# Mutating a minibinder against a TusA family sulfurtransferase

The target was a sulfurtransferase TusA family protein from an Anaerolineales bacterium.

Target sequence: MTNTPKPDQTIDLTGLRCPNLVIAIIAALRPMRHPQILQVIANDLTAPSNVSAWARQSGHALLEMYEENGRFIFYLQRAQHVSAASPSFNQQEAL

Starting binder sequence: SKKSNSSAEEELQEAIEEYLDFLEGIAEKLIEKVGVDEESDDELAEAFVEYLVENYGFDGGDSSEYLIRLLRRRIRRAIRRYKRRRRAA

Computed backbone of the complex, before any changes:
Amino acid sequence: MTNTPKPDQTIDLTGLRCPNLVIAIIAALRPMRHPQILQVIANDLTAPSNVSAWARQSGHALLEMYEENGRFIFYLQRAQHVSAASPSFNQQEAL
Amino acid sequence: SKKSNSSAEEELQEAIEEYLDFLEGIAEKLIEKVGVDEESDDELAEAFVEYLVENYGFDGGDSSEYLIRLLRRRIRRAIRRYKRRRRAA
């Protein structure tokens, strides 16, 4: 009904703090493939910042994030390729 | 456990390695911006580790100490690679 994406997997990581929170997200995403979506439930107060920063750098799409009932909910879409040296990022001409 | 399925342990270890790769990548970008040269590799690595720990939410407990040790080693290697590349240029 809403723009909230339908997740392929859901993982409840309440009680985990960074860095173990992000490591658990990575472990859940590794067997997944683009365009699959992982729903993550967390309550670490630093999770919104840390998950967002990690997703941006890793190339996974953070489709949605919101807070509900004292928990943070994330919808992460598995990247097709984990970004290490994106051609668009390195747009400089190579001779 | 020592009798645990090595496949599950390997999956966790690979996730740890992937996160360390991510943090190392951030450190490499910072090294390029700051431009490190004559400072001690160990002191530099500790400074970058402290920055990453503060900005990426390590809880600072004993469970994080192993991960921080691994991160420090990777950053020290990244500093050495940067210094070698700079000398070769």

All structures and binding outcomes here were computed, and none was measured.

## Step 1: Lys29Gln + Gly57Trp

In the starting binder, Lys29 on helix 1 grazed target Gln57, and loop residue Gly57 brushed target Cys18, Pro19 and Asn50. The predicted outcome of mutating both was no real change in binding.

Gln29 remained peripheral. Trp57 settled on target Pro19, but binder Phe58 and Leu67 left that proline, with Phe58 engaging target Cys18 and Thr46 instead. Contacts seemed merely to have been traded, and the starting design remained the parent sequence.

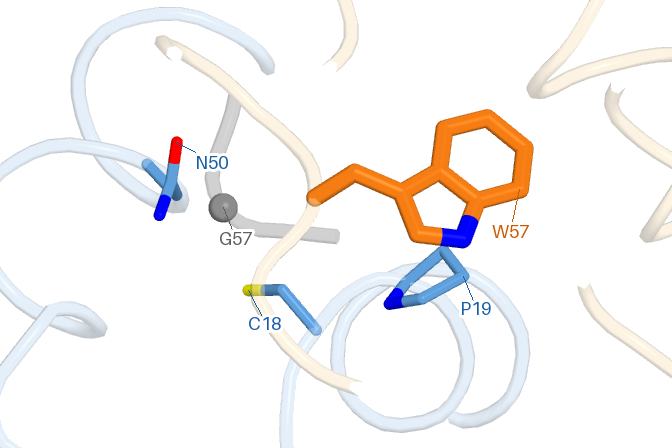
Gly57Trp beside target Cys18, Pro19 and Asn50, with the old residue gray, the new one orange and the target's residues blue. These views use one predicted model apiece and draw its polar contacts as dashes; the description keeps to bonds found in a majority of the models.

## Step 2: Phe22Trp + Phe58Met

Binder Phe22, on helix 1, lay against target Ala53, Trp54 and Gln57, while loop residue Phe58 covered target Pro19. In our computational screen, these mutations were predicted to leave binding unchanged.

Both replacements kept those partners, suggesting some latitude in hydrophobic shape. Trp22 added a hydrogen bond to target Gln57 without evident benefit, and the pair was not kept.

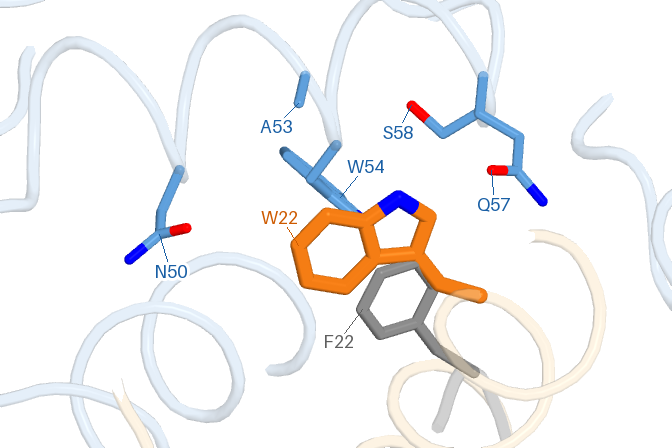
Phe22Trp with target Asn50, Ala53, Trp54 and Gln57.

## Step 3: Tyr56Phe + Arg73Leu

Binder Tyr56, on helix 2, made a backbone hydrogen bond to target Asn50; Arg73, on helix 3, had no lasting target contact. With both mutations, recognition of the target was expected to improve.

Phe56 kept the bond and also packed against target Ala53, whose methyl group may suit a ring without a hydroxyl. Leu73 stayed off the interface, though an indirect contribution could not be excluded. This became the parent sequence.

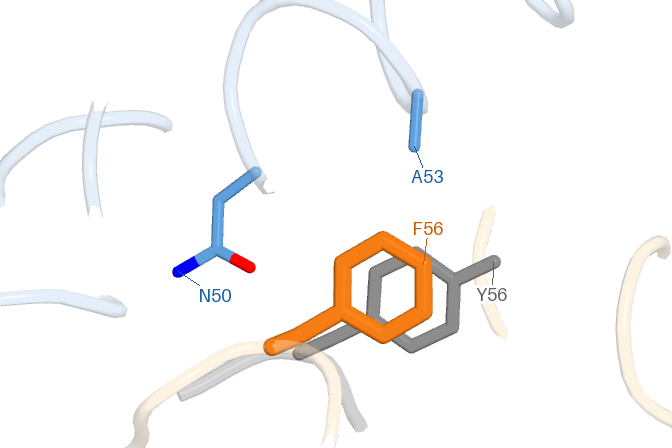
Tyr56Phe with target Asn50 and Ala53.

## Step 4: Tyr19Trp + Phe56Leu + Phe58Val

Binder Tyr19, on helix 1, sat among target Pro19, Val22, Ile23, Ile26 and Trp54. Phe56 met target Asn50 and Ala53, and Phe58 met target Pro19. By prediction, the triple mutation probably impaired binding severely.

The binder shifted, Trp19 lost target Ile26 and Trp54, and Leu56 only skimmed the surface. Val58 held its contact, but the backbone hydrogen bond from binder Asp59 to target Cys18 disappeared. The larger indole may have fitted poorly just as two supporting rings were removed. The variant was dropped.

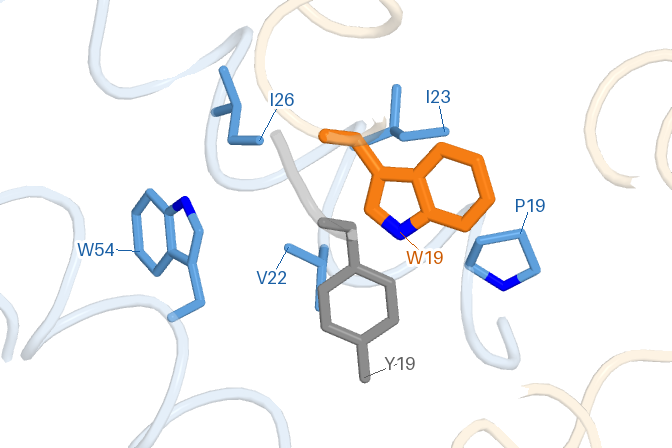
Tyr19Trp with target Pro19, Val22, Ile23, Ile26 and Trp54.

## Step 5: Tyr19Phe + Ser63Tyr

Binder Tyr19 occupied that hydrophobic patch, and Ser63, on helix 3, just reached target Asn20. Our calculations indicated that replacing them disfavored complex formation.

Phe19 kept every partner except target Trp54, and Tyr63 rested on target Asn20. Binder Phe56 left target Ala53, and binder Asp59 lost its backbone bond. The Tyr19 hydroxyl may have helped seat the binder, or the new ring at 63 may have disturbed it. Neither mutation was kept.

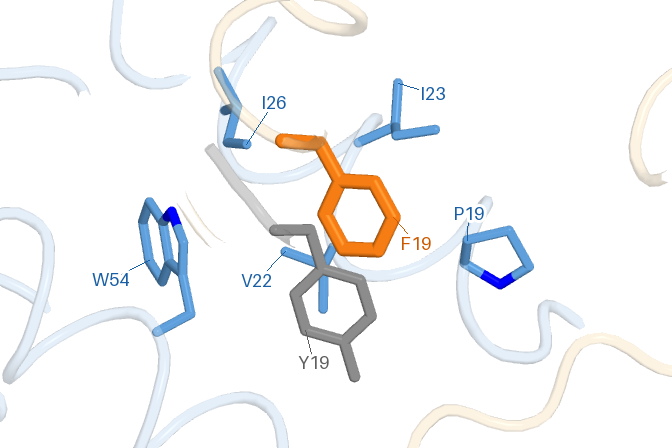
Tyr19Phe with target Pro19, Val22, Ile23, Ile26 and Trp54.

## Step 6: Tyr19Phe + Phe58Leu + Leu67Gln

All three original binder residues converged on target Pro19, with Leu67 reaching from helix 3 to touch target Ile23 too. The computed outcome was a large loss of binding.

Phe19 and Leu58 still met the proline, but Gln67 made no stable contact, the binder moved, and its Asp59 again lost the backbone bond. A polar amide and a smaller loop side chain plausibly loosened the hydrophobic cluster. The parent sequence stood.

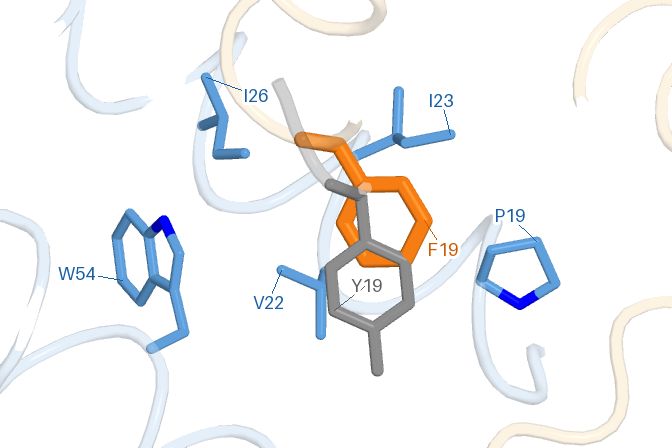
Tyr19Phe in this triple mutant, with target Pro19, Val22, Ile23, Ile26 and Trp54.

## Step 7: Ala15Ile + Lys29Tyr

On binder helix 1, Ala15 nestled against target Ile26 and Ala27, while Lys29 had no steady partner. In the screen, this pair was predicted to weaken binding sharply.

The variant could not be placed reliably on the target and was discarded. A β-branched side chain may be awkward at this close helical contact, although Tyr29 could also have been responsible.

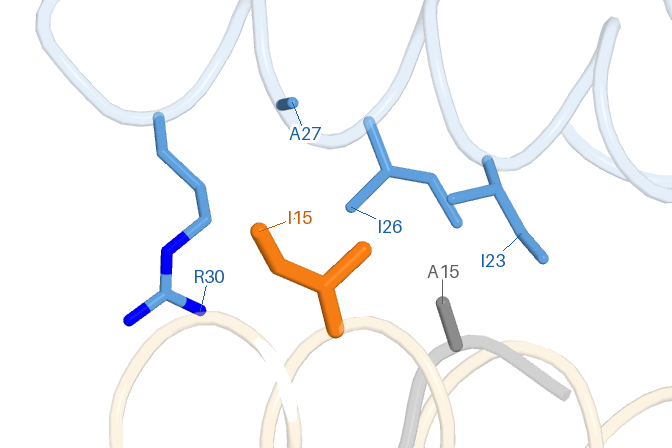
Ala15Ile with target Ile23, Ile26, Ala27 and Arg30.

## Step 8: Glu18Arg + Tyr19Trp

Binder Glu18 leaned on target Ile26 and formed a salt bridge with target Arg30, beside the patch covered by Tyr19. With both replaced, recognition was expected to deteriorate greatly.

No trustworthy binding mode emerged, and the pair was rejected. Arg18 would have set one positive charge against another, while Trp19 may again have been too bulky.

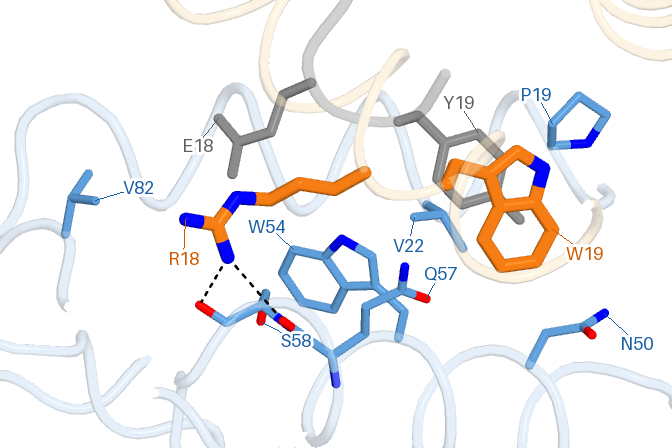
Glu18Arg + Tyr19Trp with target residues including Pro19, Val22, Asn50, Trp54 and Gln57.

## Step 9: Ala15Leu + Phe22Val + Phe56Thr

Binder Ala15 touched target Ile26 and Ala27, Phe22 touched target Trp54 and Gln57, and Phe56 touched target Asn50 and Ala53. As modelled, these mutations probably made no difference to binding.

Leu15 extended to target Ile23 and Arg30, while binder Ile16 lost target Ile23. Val22 retained both partners, and Thr56 made backbone hydrogen bonds to target Thr46 and Asn50. New contacts, including a hydrogen bond from binder Lys29 to target Gln57, may have offset the missing rings. The parent sequence was retained.

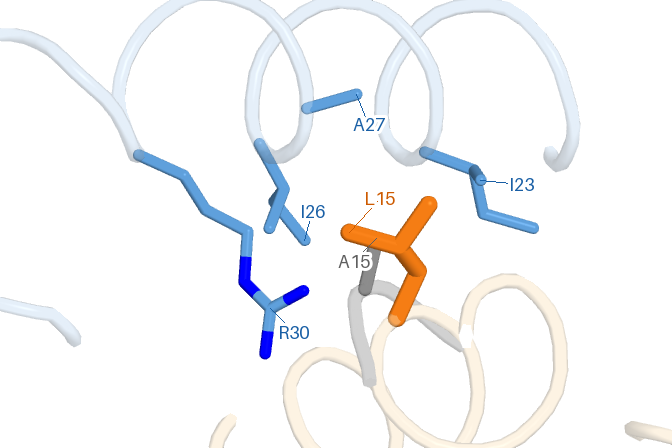
Ala15Leu with target Ile23, Ile26, Ala27 and Arg30.

## Step 10: Leu12Gln + Phe56Asn

Binder Leu12, on helix 1, grazed target Ile23, and Phe56 engaged target Asn50 and Ala53. Our calculations indicated that the two polar replacements were neutral toward complex formation.

Gln12 stayed marginal. Asn56 gave up target Ala53 but preserved the backbone hydrogen bond, which perhaps mattered more than the ring. Binder Tyr19 lost target Trp54 at no apparent cost. Neither mutation was carried forward.

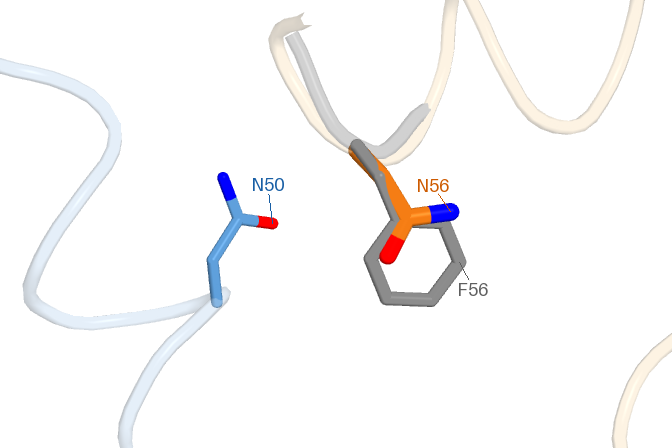
Phe56Asn beside target Asn50, with the old binder superimposed on the new pose.

## Step 11: Ala15Leu + Tyr19Lys

Binder Ala15 faced target Ile26 and Ala27, one helical turn from Tyr19 in the hydrophobic patch. The predicted outcome of mutating them was a major loss of binding.

The complex had no dependable arrangement, and the variant was dropped. Since Leu15 had been tolerated in step 9, the likelier cause was lysine's charge on a nonpolar surface.

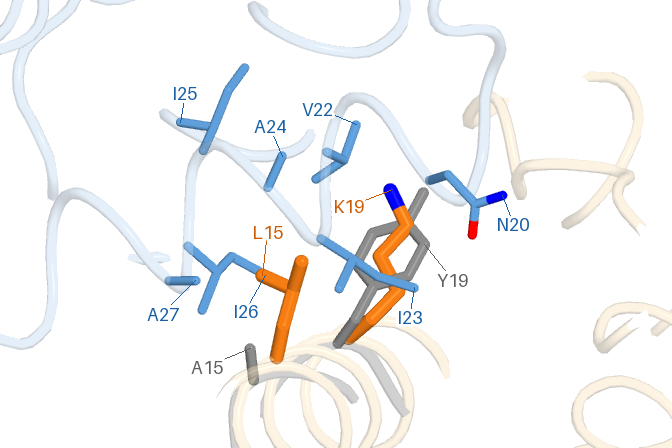
Ala15Leu + Tyr19Lys overlaid on the parent sequence's pose, with target residues including Val22, Ile23, Ile26 and Ala27.

## Step 12: Glu18Ala + Tyr19Glu + Phe56Tyr

Binder Glu18 paired with target Arg30, Tyr19 covered the patch around target Val22, and Phe56 met target Asn50 and Ala53. Our screen predicted much weaker binding for this combination.

No convincing complex was obtained, so the parent sequence stayed. Removing a salt bridge, burying a carboxylate and reversing Tyr56Phe could each have contributed.

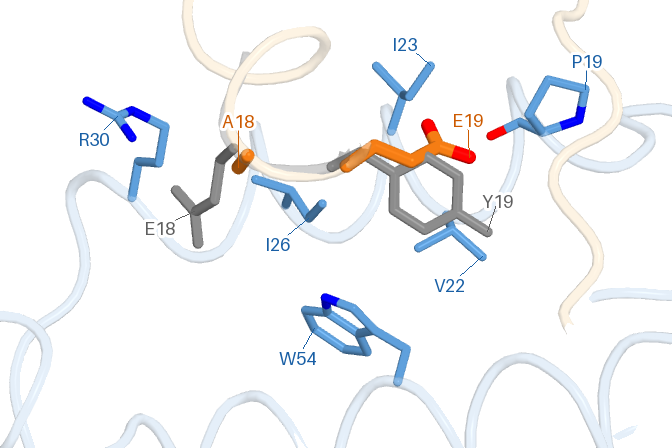
Glu18Ala + Tyr19Glu overlaid on the parent sequence's pose, with target Pro19, Val22, Ile23, Ile26, Arg30 and Trp54.

## Step 13: Glu14Tyr + Tyr19Gln

Binder Glu14, on helix 1, also formed a salt bridge with target Arg30, while Tyr19 spanned the patch from target Pro19 to Ile26. With these mutations, recognition was expected to deteriorate severely.

The binder's placement was uncertain, and the variant was set aside. Although uncharged, glutamine lacks a broad hydrophobic face, and losing the acid at 14 probably compounded the problem.

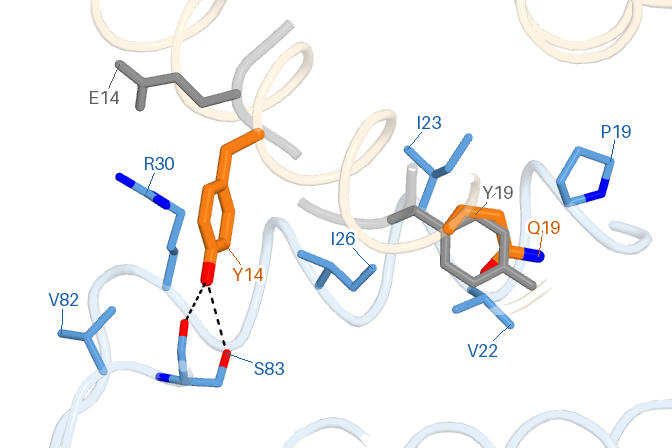
Glu14Tyr + Tyr19Gln with target residues including Pro19, Val22, Ile23, Ile26 and Arg30.

## Step 14: Glu18Asp + Gly61Ser + Ser64Ala

Binder Glu18 contacted target Ile26 and Arg30, loop residue Gly61 had no regular partner, and Ser64 on helix 3 brushed target Pro19. According to the prediction, these mutations probably improved binding.

The shorter Asp18 preserved both packing and salt bridge, Ser61 grazed target Asn20, and Ala64 closed onto target Pro19. Binder Asp59 gained target Arg17, although Tyr19 lost target Trp54 and Phe56 lost target Ala53. Alanine favors helices and should suit a proline ring better than serine does, but its share could not be isolated. All three entered the parent sequence.

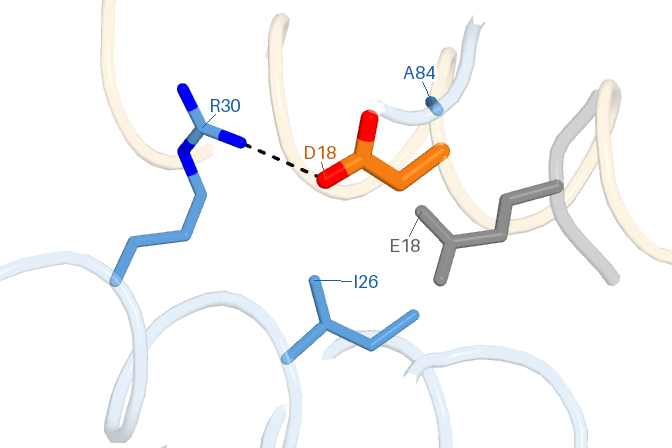
Glu18Asp with target Ile26, Arg30 and Ala84.

## Step 15: Glu11Met + Ile16Pro

On binder helix 1, Glu11 formed a salt bridge with target Arg30, and Ile16 rested on target Ile23. The computed outcome of the pair was a large loss of binding.

Met11 hardly reached the arginine. Pro16 still touched target Ile23, but proline cannot donate a helical hydrogen bond and may have destabilized the main binding helix, adding to the lost charge pairing. Both were discarded.

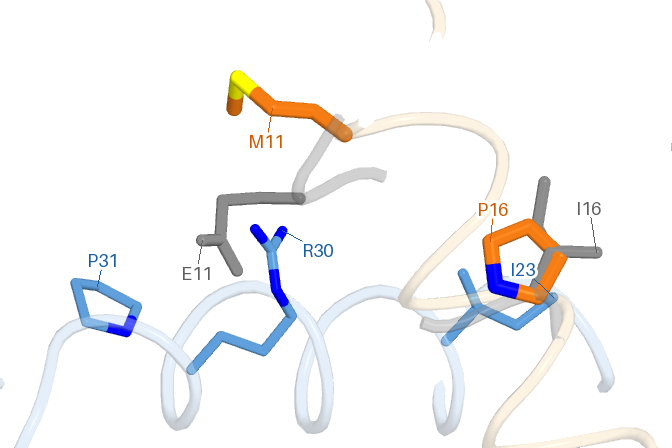
Glu11Met + Ile16Pro with target Ile23, Arg30 and Pro31.

## Step 16: Glu11Tyr + Leu30Phe + Tyr51Trp

Binder Glu11 paired with target Arg30, whereas Leu30 on helix 1 and Tyr51 on helix 2 lay off the interface. In the screen, these mutations were predicted to weaken binding.

Tyr11 spread over target Ala27, Arg30 and Pro31, while Phe30 and Trp51 found no steady target partner. The added packing may not have repaid the salt bridge, or the larger rings may have strained the binder's fold. The parent sequence was unchanged.

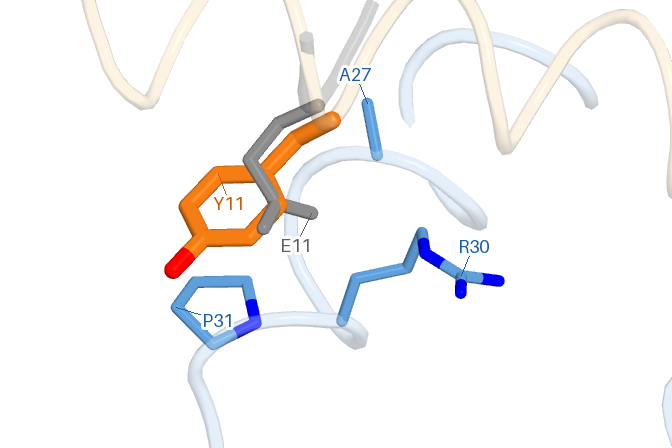
Glu11Tyr with target Ala27, Arg30 and Pro31.

## Step 17: Ser63Ile + Leu67Val

On binder helix 3, Ser63 skimmed target Asn20, and Leu67 lay against target Pro19 and Ile23. With both mutations, recognition was expected to improve greatly.

Ile63 packed against target Asn20, which also gained a hydrogen bond from binder Ser61. Val67 only brushed the leucine's former partners. More bulk at 63 and less at 67 may have let the helix settle around the asparagine, though neither mutation was tested alone. Both were kept.

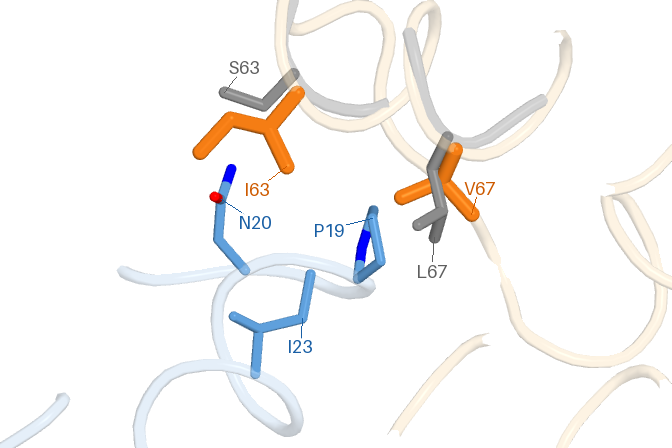
Ser63Ile + Leu67Val with target Pro19, Asn20 and Ile23.

## The final design

The best design combined Glu18Asp + Tyr56Phe + Gly61Ser + Ser63Ile + Ser64Ala + Leu67Val + Arg73Leu. It was predicted to bind far better than the starting binder, with a confidently modelled interface.

Final sequence: SKKSNSSAEEELQEAIEDYLDFLEGIAEKLIEKVGVDEESDDELAEAFVEYLVENFGFDGSDIAEYVIRLLRLRIRRAIRRYKRRRRAA

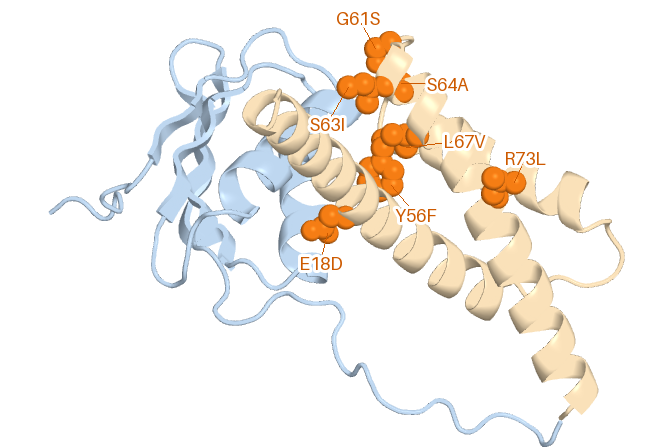
The whole final complex, with the target pale blue, the binder pale orange and side chains that differ from the start as orange spheres.

## What this target wants from a binder

The predictions favored an unbroken helix 1 presenting Tyr19 to target Pro19, Val22, Ile23 and Ile26, flanked by nonpolar binder residues at 15, 16 and 22. Every variant that replaced Tyr19 fared worse, although each carried other mutations. Around target Arg30 they favored acids at binder positions 11, 14 and 18, with aspartate sufficient at 18.

They also favored hydrophobic cover for target Pro19 from binder Phe58 and Ala64, a backbone bond from Asp59 to target Cys18, and Ser61 and Ile63 around target Asn20, together with the smaller Val67. Binder position 56 accepted several side chains in variants that kept its backbone bond to target Asn50, and position 22 accepted both larger and smaller hydrophobic ones.

The combinations predicted to do harm put charged or amide side chains into the hydrophobic cluster, removed or reversed the acids facing target Arg30, placed proline at binder position 16, or paired Ile15 with Tyr29. Larger aromatic rings brought no predicted gain in any combination tried, even when they added contacts.